The target is archaeal ribonuclease P protein component 2.

Target sequence: MKILPSSRQKKRYVTFQIMGNHTFSLPDVQEEVEKALLLFFGQWGLAQSSPLFLKEKFSAKNQKFIIKVNHKYVDELKAALTLIKKIKNQPVIIRSLITSGVLKKASSLLEK

Starting binder: QMSEAERLEPASVEAAADFASGGDEDDDGDPPSASPEYRLFLLRLIMISNYLFLVELAKKEQQ

Predicted starting complex, target first:
Amino acid sequence: MKILPSSRQKKRYVTFQIMGNHTFSLPDVQEEVEKALLLFFGQWGLAQSSPLFLKEKFSAKNQKFIIKVNHKYVDELKAALTLIKKIKNQPVIIRSLITSGVLKKASSLLEK
Amino acid sequence: QMSEAERLEPASVEAAADFASGGDEDDDGDPPSASPEYRLFLLRLIMISNYLFLVELAKKEQQ
């Protein structure tokens, strides 16, 4: 059943890159990301934003990943992720590279 | 040889620039999710947080 355009919850894909001197595994990155999302949004905010870490799009080589989110909360998602300063107690800075409603566009930067 | 604070400083500048210039490539005419004032608040939060982190990291590296 399709939702009418005026009531549809549109989704966006946001591509992030982890900057630092270390490479991190998918489980370690996902754990830190989910903690940061809970800290920033809280339970109520998570219910509103519905962020989804796309495990199959994690690039361990390039330290990039994609999160799918309700389009209304893209700015908050970017802020929540950019506030992360450590993964496995190692210093990092996270950049938000591209936002798109099309997964292929968001995926285009994973291997660059 | 660069310290981690020196290595991460450009990344912190880029992270703030990414947020400031970020846009939705597939805009379908929906209202913006956040007001300009709110977006500016988020940007300032990011910039201050990155700055304080890098200063603290540099201090630890000087010990």

All structures and binding changes here are computed predictions, not experimental observations.

## Variant 1: D18M

D18, on the binder's first helix, lies against target R95 and S96 and forms a salt bridge with the arginine. With methionine there, the starting design is predicted to be by far the better binder, and it remains our reference. The variant has no reliable docked position to inspect, but a neutral side chain cannot keep the salt bridge, which is probably part of the cost.

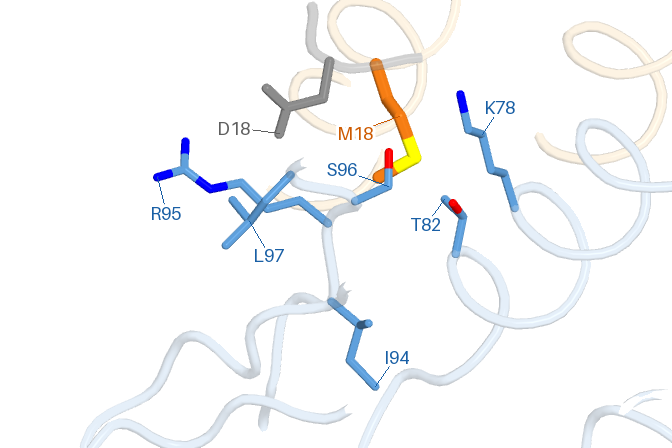
D18M, with the old side chain gray, the new one orange, and target residues, including R95 and S96, blue. In every panel, a dashed line is a polar contact in that particular model; the description keeps to bonds found in a majority of the models.

## Variant 2: N50H

On the binder's second helix, N50 hydrogen-bonds to target K85. The swap to histidine enhances predicted affinity, and this variant becomes the reference. H50 hydrogen-bonds to the backbone of target T82 and rests on I93, while binder S49 takes over the bond to K85 and binder F19 gains contact with target A79. The ring likely suits this spot because it offers both a polar nitrogen and a flat packing surface.

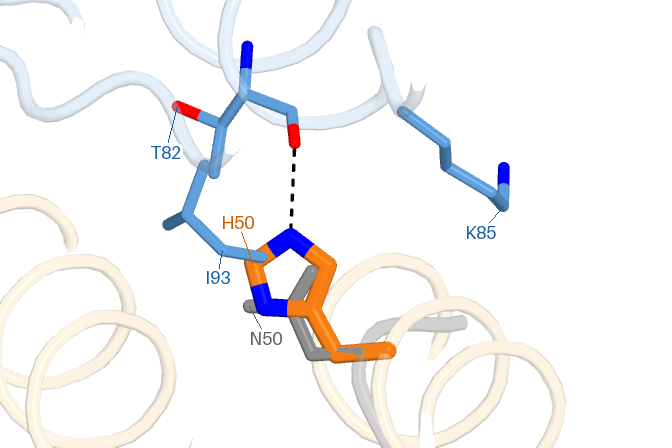
N50H beside target T82, K85 and I93.

## Variant 3: A11G/R39D

Binder A11, in helix 1, nestles against target M19 and I93, and binder R39, in helix 2, pairs with target D75. In short, the prediction is much worse, with no convincing binding mode. Glycine gives up a packing methyl and tends to loosen a helix, while aspartate would face another negative charge. Either could be responsible.

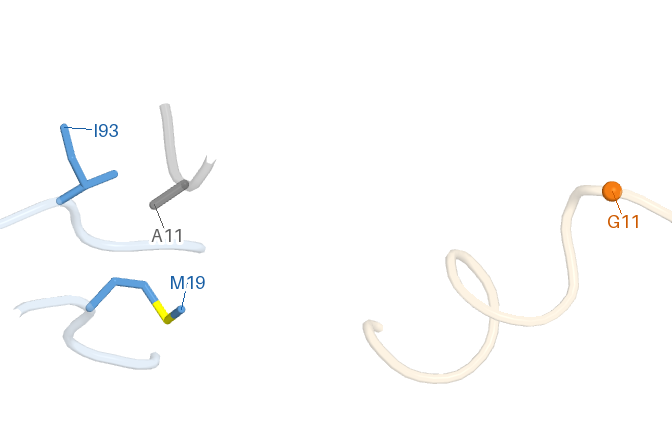
A11G near target M19 and I93, with the variant overlaid on the reference pose.

## Variant 4: D18V

Valine now replaces binder D18, the salt-bridge partner of target R95. Modelled affinity declines from the reference. V18 only grazes target S96, and the binder's loop rearranges, with D24 leaving target R12 for K78 and S96. Since a long hydrophobic residue and a short branched one both lose here, I infer that the charge matters.

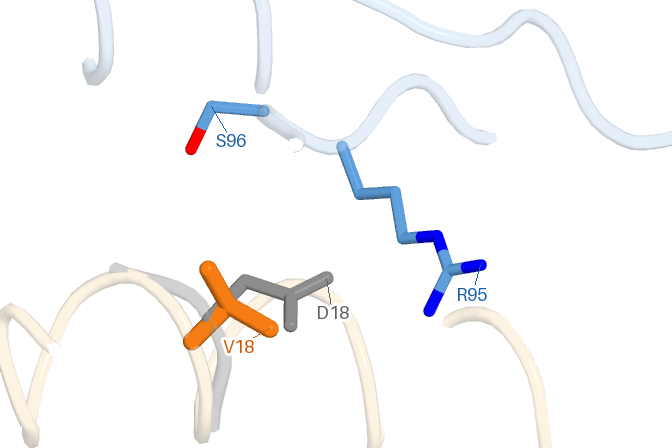
D18V with target R95 and S96.

## Variant 5: Y38V/L45M

Both positions are on binder helix 2, where Y38 leans on and hydrogen-bonds to target E76, and L45 touches target L83. The prediction flags this pair for a large affinity loss. No dependable complex emerges. Valine lacks tyrosine's reach and hydroxyl, and methionine is more flexible than leucine, but I cannot separate their effects.

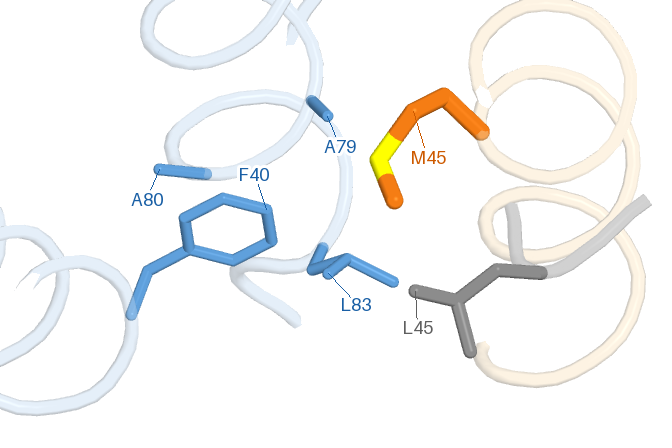
L45M near target F40, A79, A80 and L83, with the variant overlaid on the reference pose.

## Variant 6: Y38N

This time binder Y38, the partner of target E76, changes alone. In this binder, asparagine sharply reduces predicted binding, again leaving the placement uncertain. A polar group is evidently not enough. Both replacements tried are short and nonaromatic, so the ring's length and packing surface probably matter. The effect of L45M remains unknown.

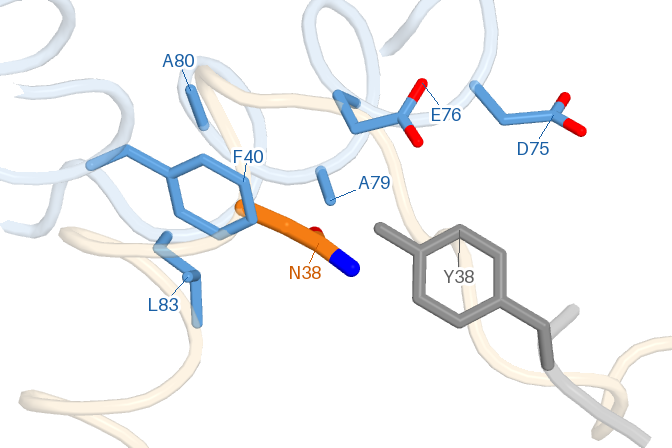
Y38N near target D75, E76 and A79, with the variant overlaid on the reference pose.

## Variant 7: D26L

D26, in the binder's loop, hydrogen-bonds to target S100 and the backbone of G101 and V102, and forms a salt bridge with K105. If leucine goes in, the reference is expected to remain the better binder. L26 finds no lasting partner, and binder F19 and D24 lose target A79 and R12, respectively. Backbone amides and a nearby lysine make a natural home for a carboxylate, which leucine presumably cannot exploit.

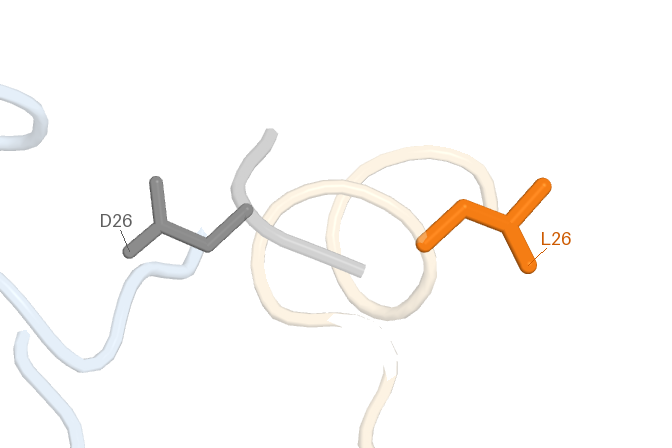
D26L, with the old binder overlaid on the new pose and no target residue near enough to draw.

## Variant 8: E14Q/D30E

Binder E14, in helix 1, lies against target R95, and binder D30, in the loop, against target K10, each forming a salt bridge. The double swap enhances computed affinity and is carried forward with H50 as the new reference.

Q14 still touches R95 without the charge pairing, and E30 keeps the bridge to K10. Binder S12 also gains contact with target I93, and binder E25 with target T99. Perhaps D18 is acid enough for R95, or the longer E30 lets the loop settle more comfortably. Neither swap is tested alone, so the credit belongs to the pair.

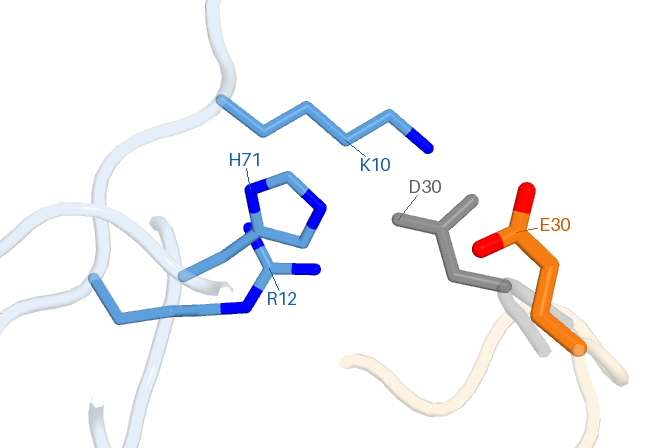
D30E with target K10, R12 and H71.

## Variant 9: A15I

A15 sits on binder helix 1, against target R95. I would sum up the prediction for isoleucine as far worse. I15 contacts target I93 instead, binder S12 and E25 lose their recently gained packing, and binder F19 shifts from target A79 to D75. The branched side chain probably crowds a place where the helix needs to lie close.

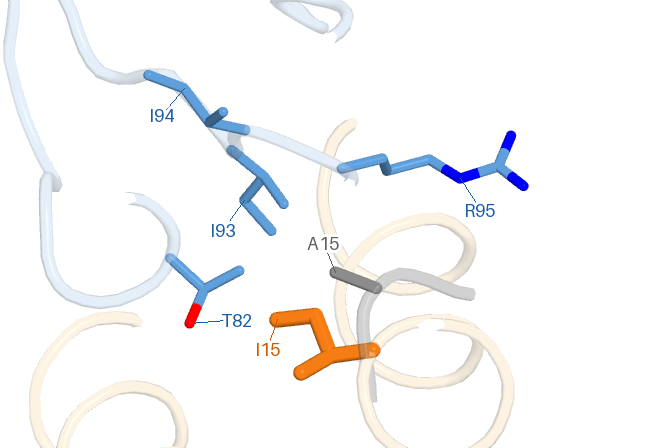
A15I among target T82, I93, I94 and R95.

## Variant 10: E4L/D24G

Binder E4, early in helix 1, touches target P91, while loop residue D24 forms a salt bridge with target R12. Predicted affinity shows no real departure from the reference, which we keep. L4 still meets P91, G24 just brushes target T99, and binder D26 loses its bonds to target S100, G101 and K105. Those losses may be cheap, or the swaps may offset each other.

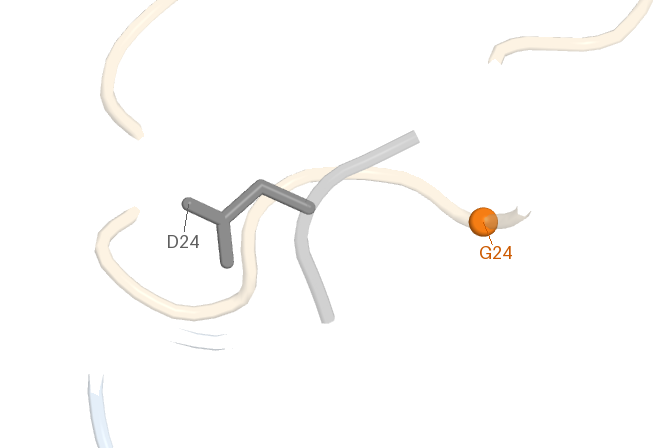
D24G, with the old binder overlaid on the new pose and no target residue within drawing range.

## Variant 11: H50N

This swap restores asparagine at binder position 50, where histidine engages target I93 and the T82 backbone. It comes up as a predicted affinity loss, so H50 stays. N50 returns to target K85, binder F19 and L42 lose target A79, and binder D26 loses target K105. The comparison now favors histidine in both directions, suggesting that it helps seat the helices.

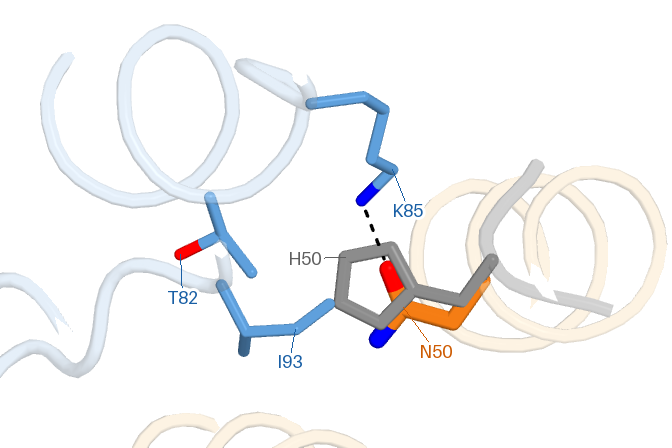
H50N beside target T82, K85 and I93.

## Variant 12: E25D

In the loop, binder E25 lies across target I98 and T99 and makes a backbone-to-backbone hydrogen bond with T99. Shortening it to aspartate hardly alters modelled binding, and the reference stands. The packing goes, as does the bond from binder D26 to target G101, but the main-chain bond to T99 survives. The extra methylene seems to contribute little.

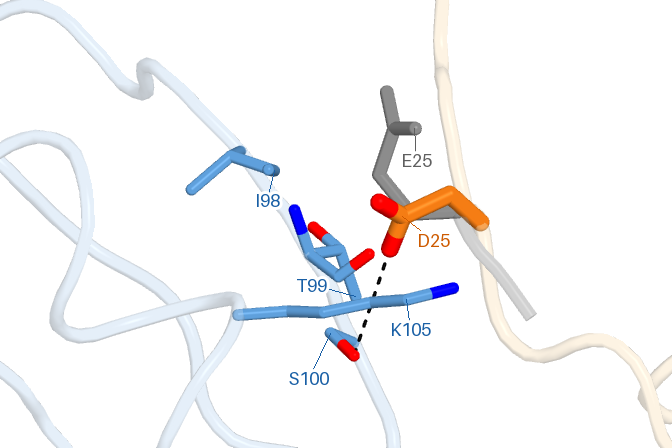
E25D with target I98, T99, S100 and K105.

## Variant 13: D24G/E25D

Here neighboring binder loop residues change together: D24, paired with target R12, and E25, bonded to the target T99 backbone. With both swaps in, the variant is predicted to roughly match the reference, and it is not adopted. Both new residues make only glancing contact, and even the backbone bond is gone. Binder D28 moves from target K10 to R12, so this acidic loop may compensate by trading partners.

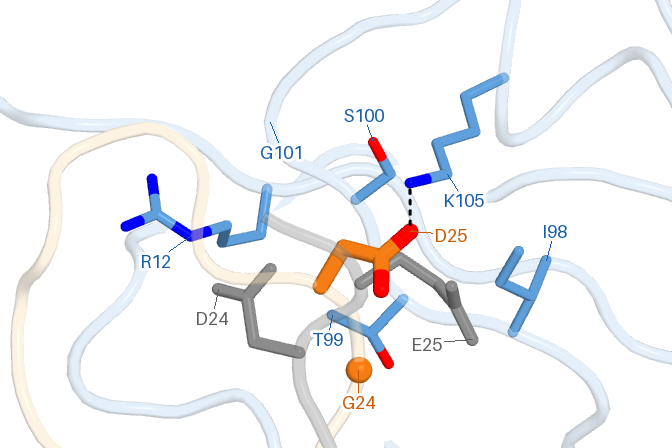
D24G/E25D with nearby target residues, including R12, T99 and K105.

## Variant 14: D24G

Now glycine alone replaces binder D24, the partner of target R12. The swap is about neutral for predicted affinity, leaving the reference unchanged. G24 has no persistent contact, while binder D26 picks up R12 and gives up its hydrogen bonds to target S100 and G101. Again, another acid appears to cover for the missing one.

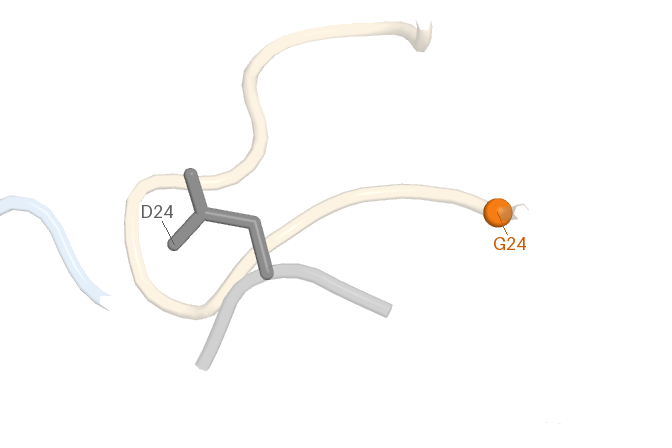
D24G alone, with the old binder overlaid on the new pose and no target residue close enough to show.

## Variant 15: F19N/S49R

Binder F19, in helix 1, rests against target K78 and A79, and binder S49, in helix 2, hydrogen-bonds to target K85. Put briefly, the computed result is much worse, and the binder cannot be placed with confidence. Asparagine removes an aromatic packing surface, while arginine brings bulk and positive charge toward a lysine. Both are plausible causes, and this variant cannot distinguish them.

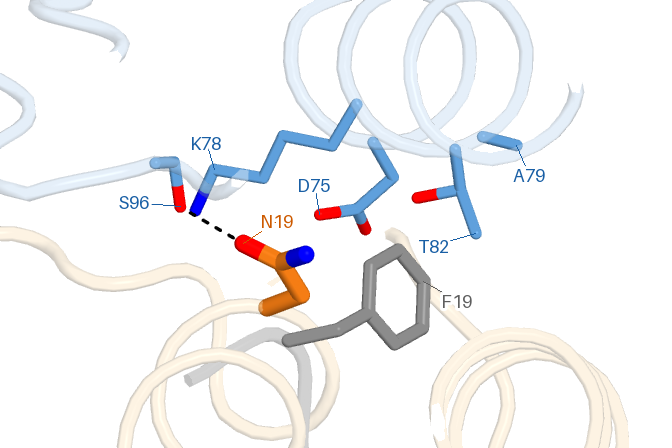
F19N among target D75, K78, A79, T82 and S96.

## Variant 16: E4L

Binder E4, which touches target P91, changes to leucine by itself. Expected affinity stays about level with the reference, so the swap is not kept. L4 holds P91 and adds target N21, while binder S12 loses target I93. This end of the helix seems to accept either a charged or a hydrophobic side chain.

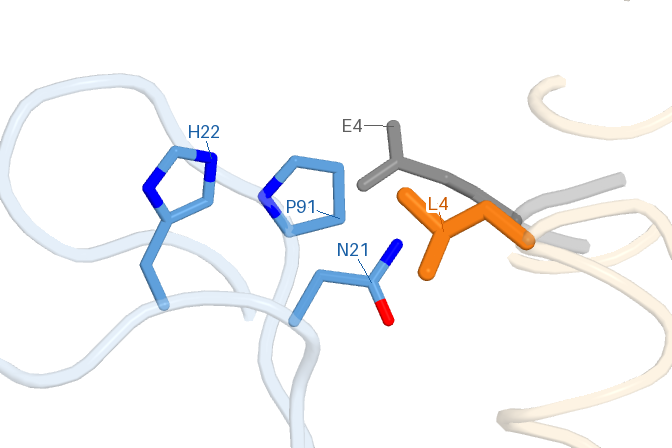
E4L with target N21, H22 and P91.

## What the target asks of a binder

The best design is variant 8, which carries E14Q/D30E/N50H and is predicted to bind better than the start.

Final binder: QMSEAERLEPASVQAAADFASGGDEDDDGEPPSASPEYRLFLLRLIMISHYLFLVELAKKEQQ

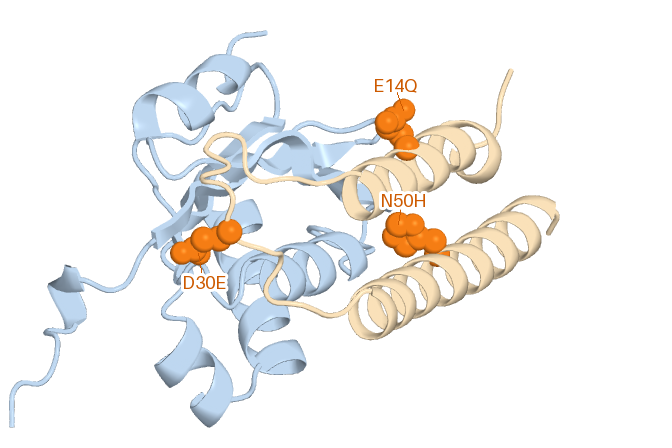
The final complex, with the target pale blue, the binder pale orange, and the side chains changed by E14Q/D30E/N50H as orange spheres.

On binder helix 1, the predictions favor aspartate at 18, facing target R95, and a small residue at 15. On helix 2, they favor tyrosine at 38, against target E76, and histidine at 50, reaching target T82 and I93. In the loop, they favor aspartate at 26, beside target S100 to V102 and K105. Single swaps support each of these choices.

The evidence elsewhere is less direct. Binder Q14 and E30 are favored together, and A11, F19, R39, L45 and S49 are prudent to keep, though each changes only in a pair. Binder positions 4, 24 and 25 tolerate the swaps tried, without predicted gain.

The predictions argue against putting hydrophobic residues at binder positions 18 or 26, adding bulk at 15, or trading the rings at 38 and 50 for smaller side chains.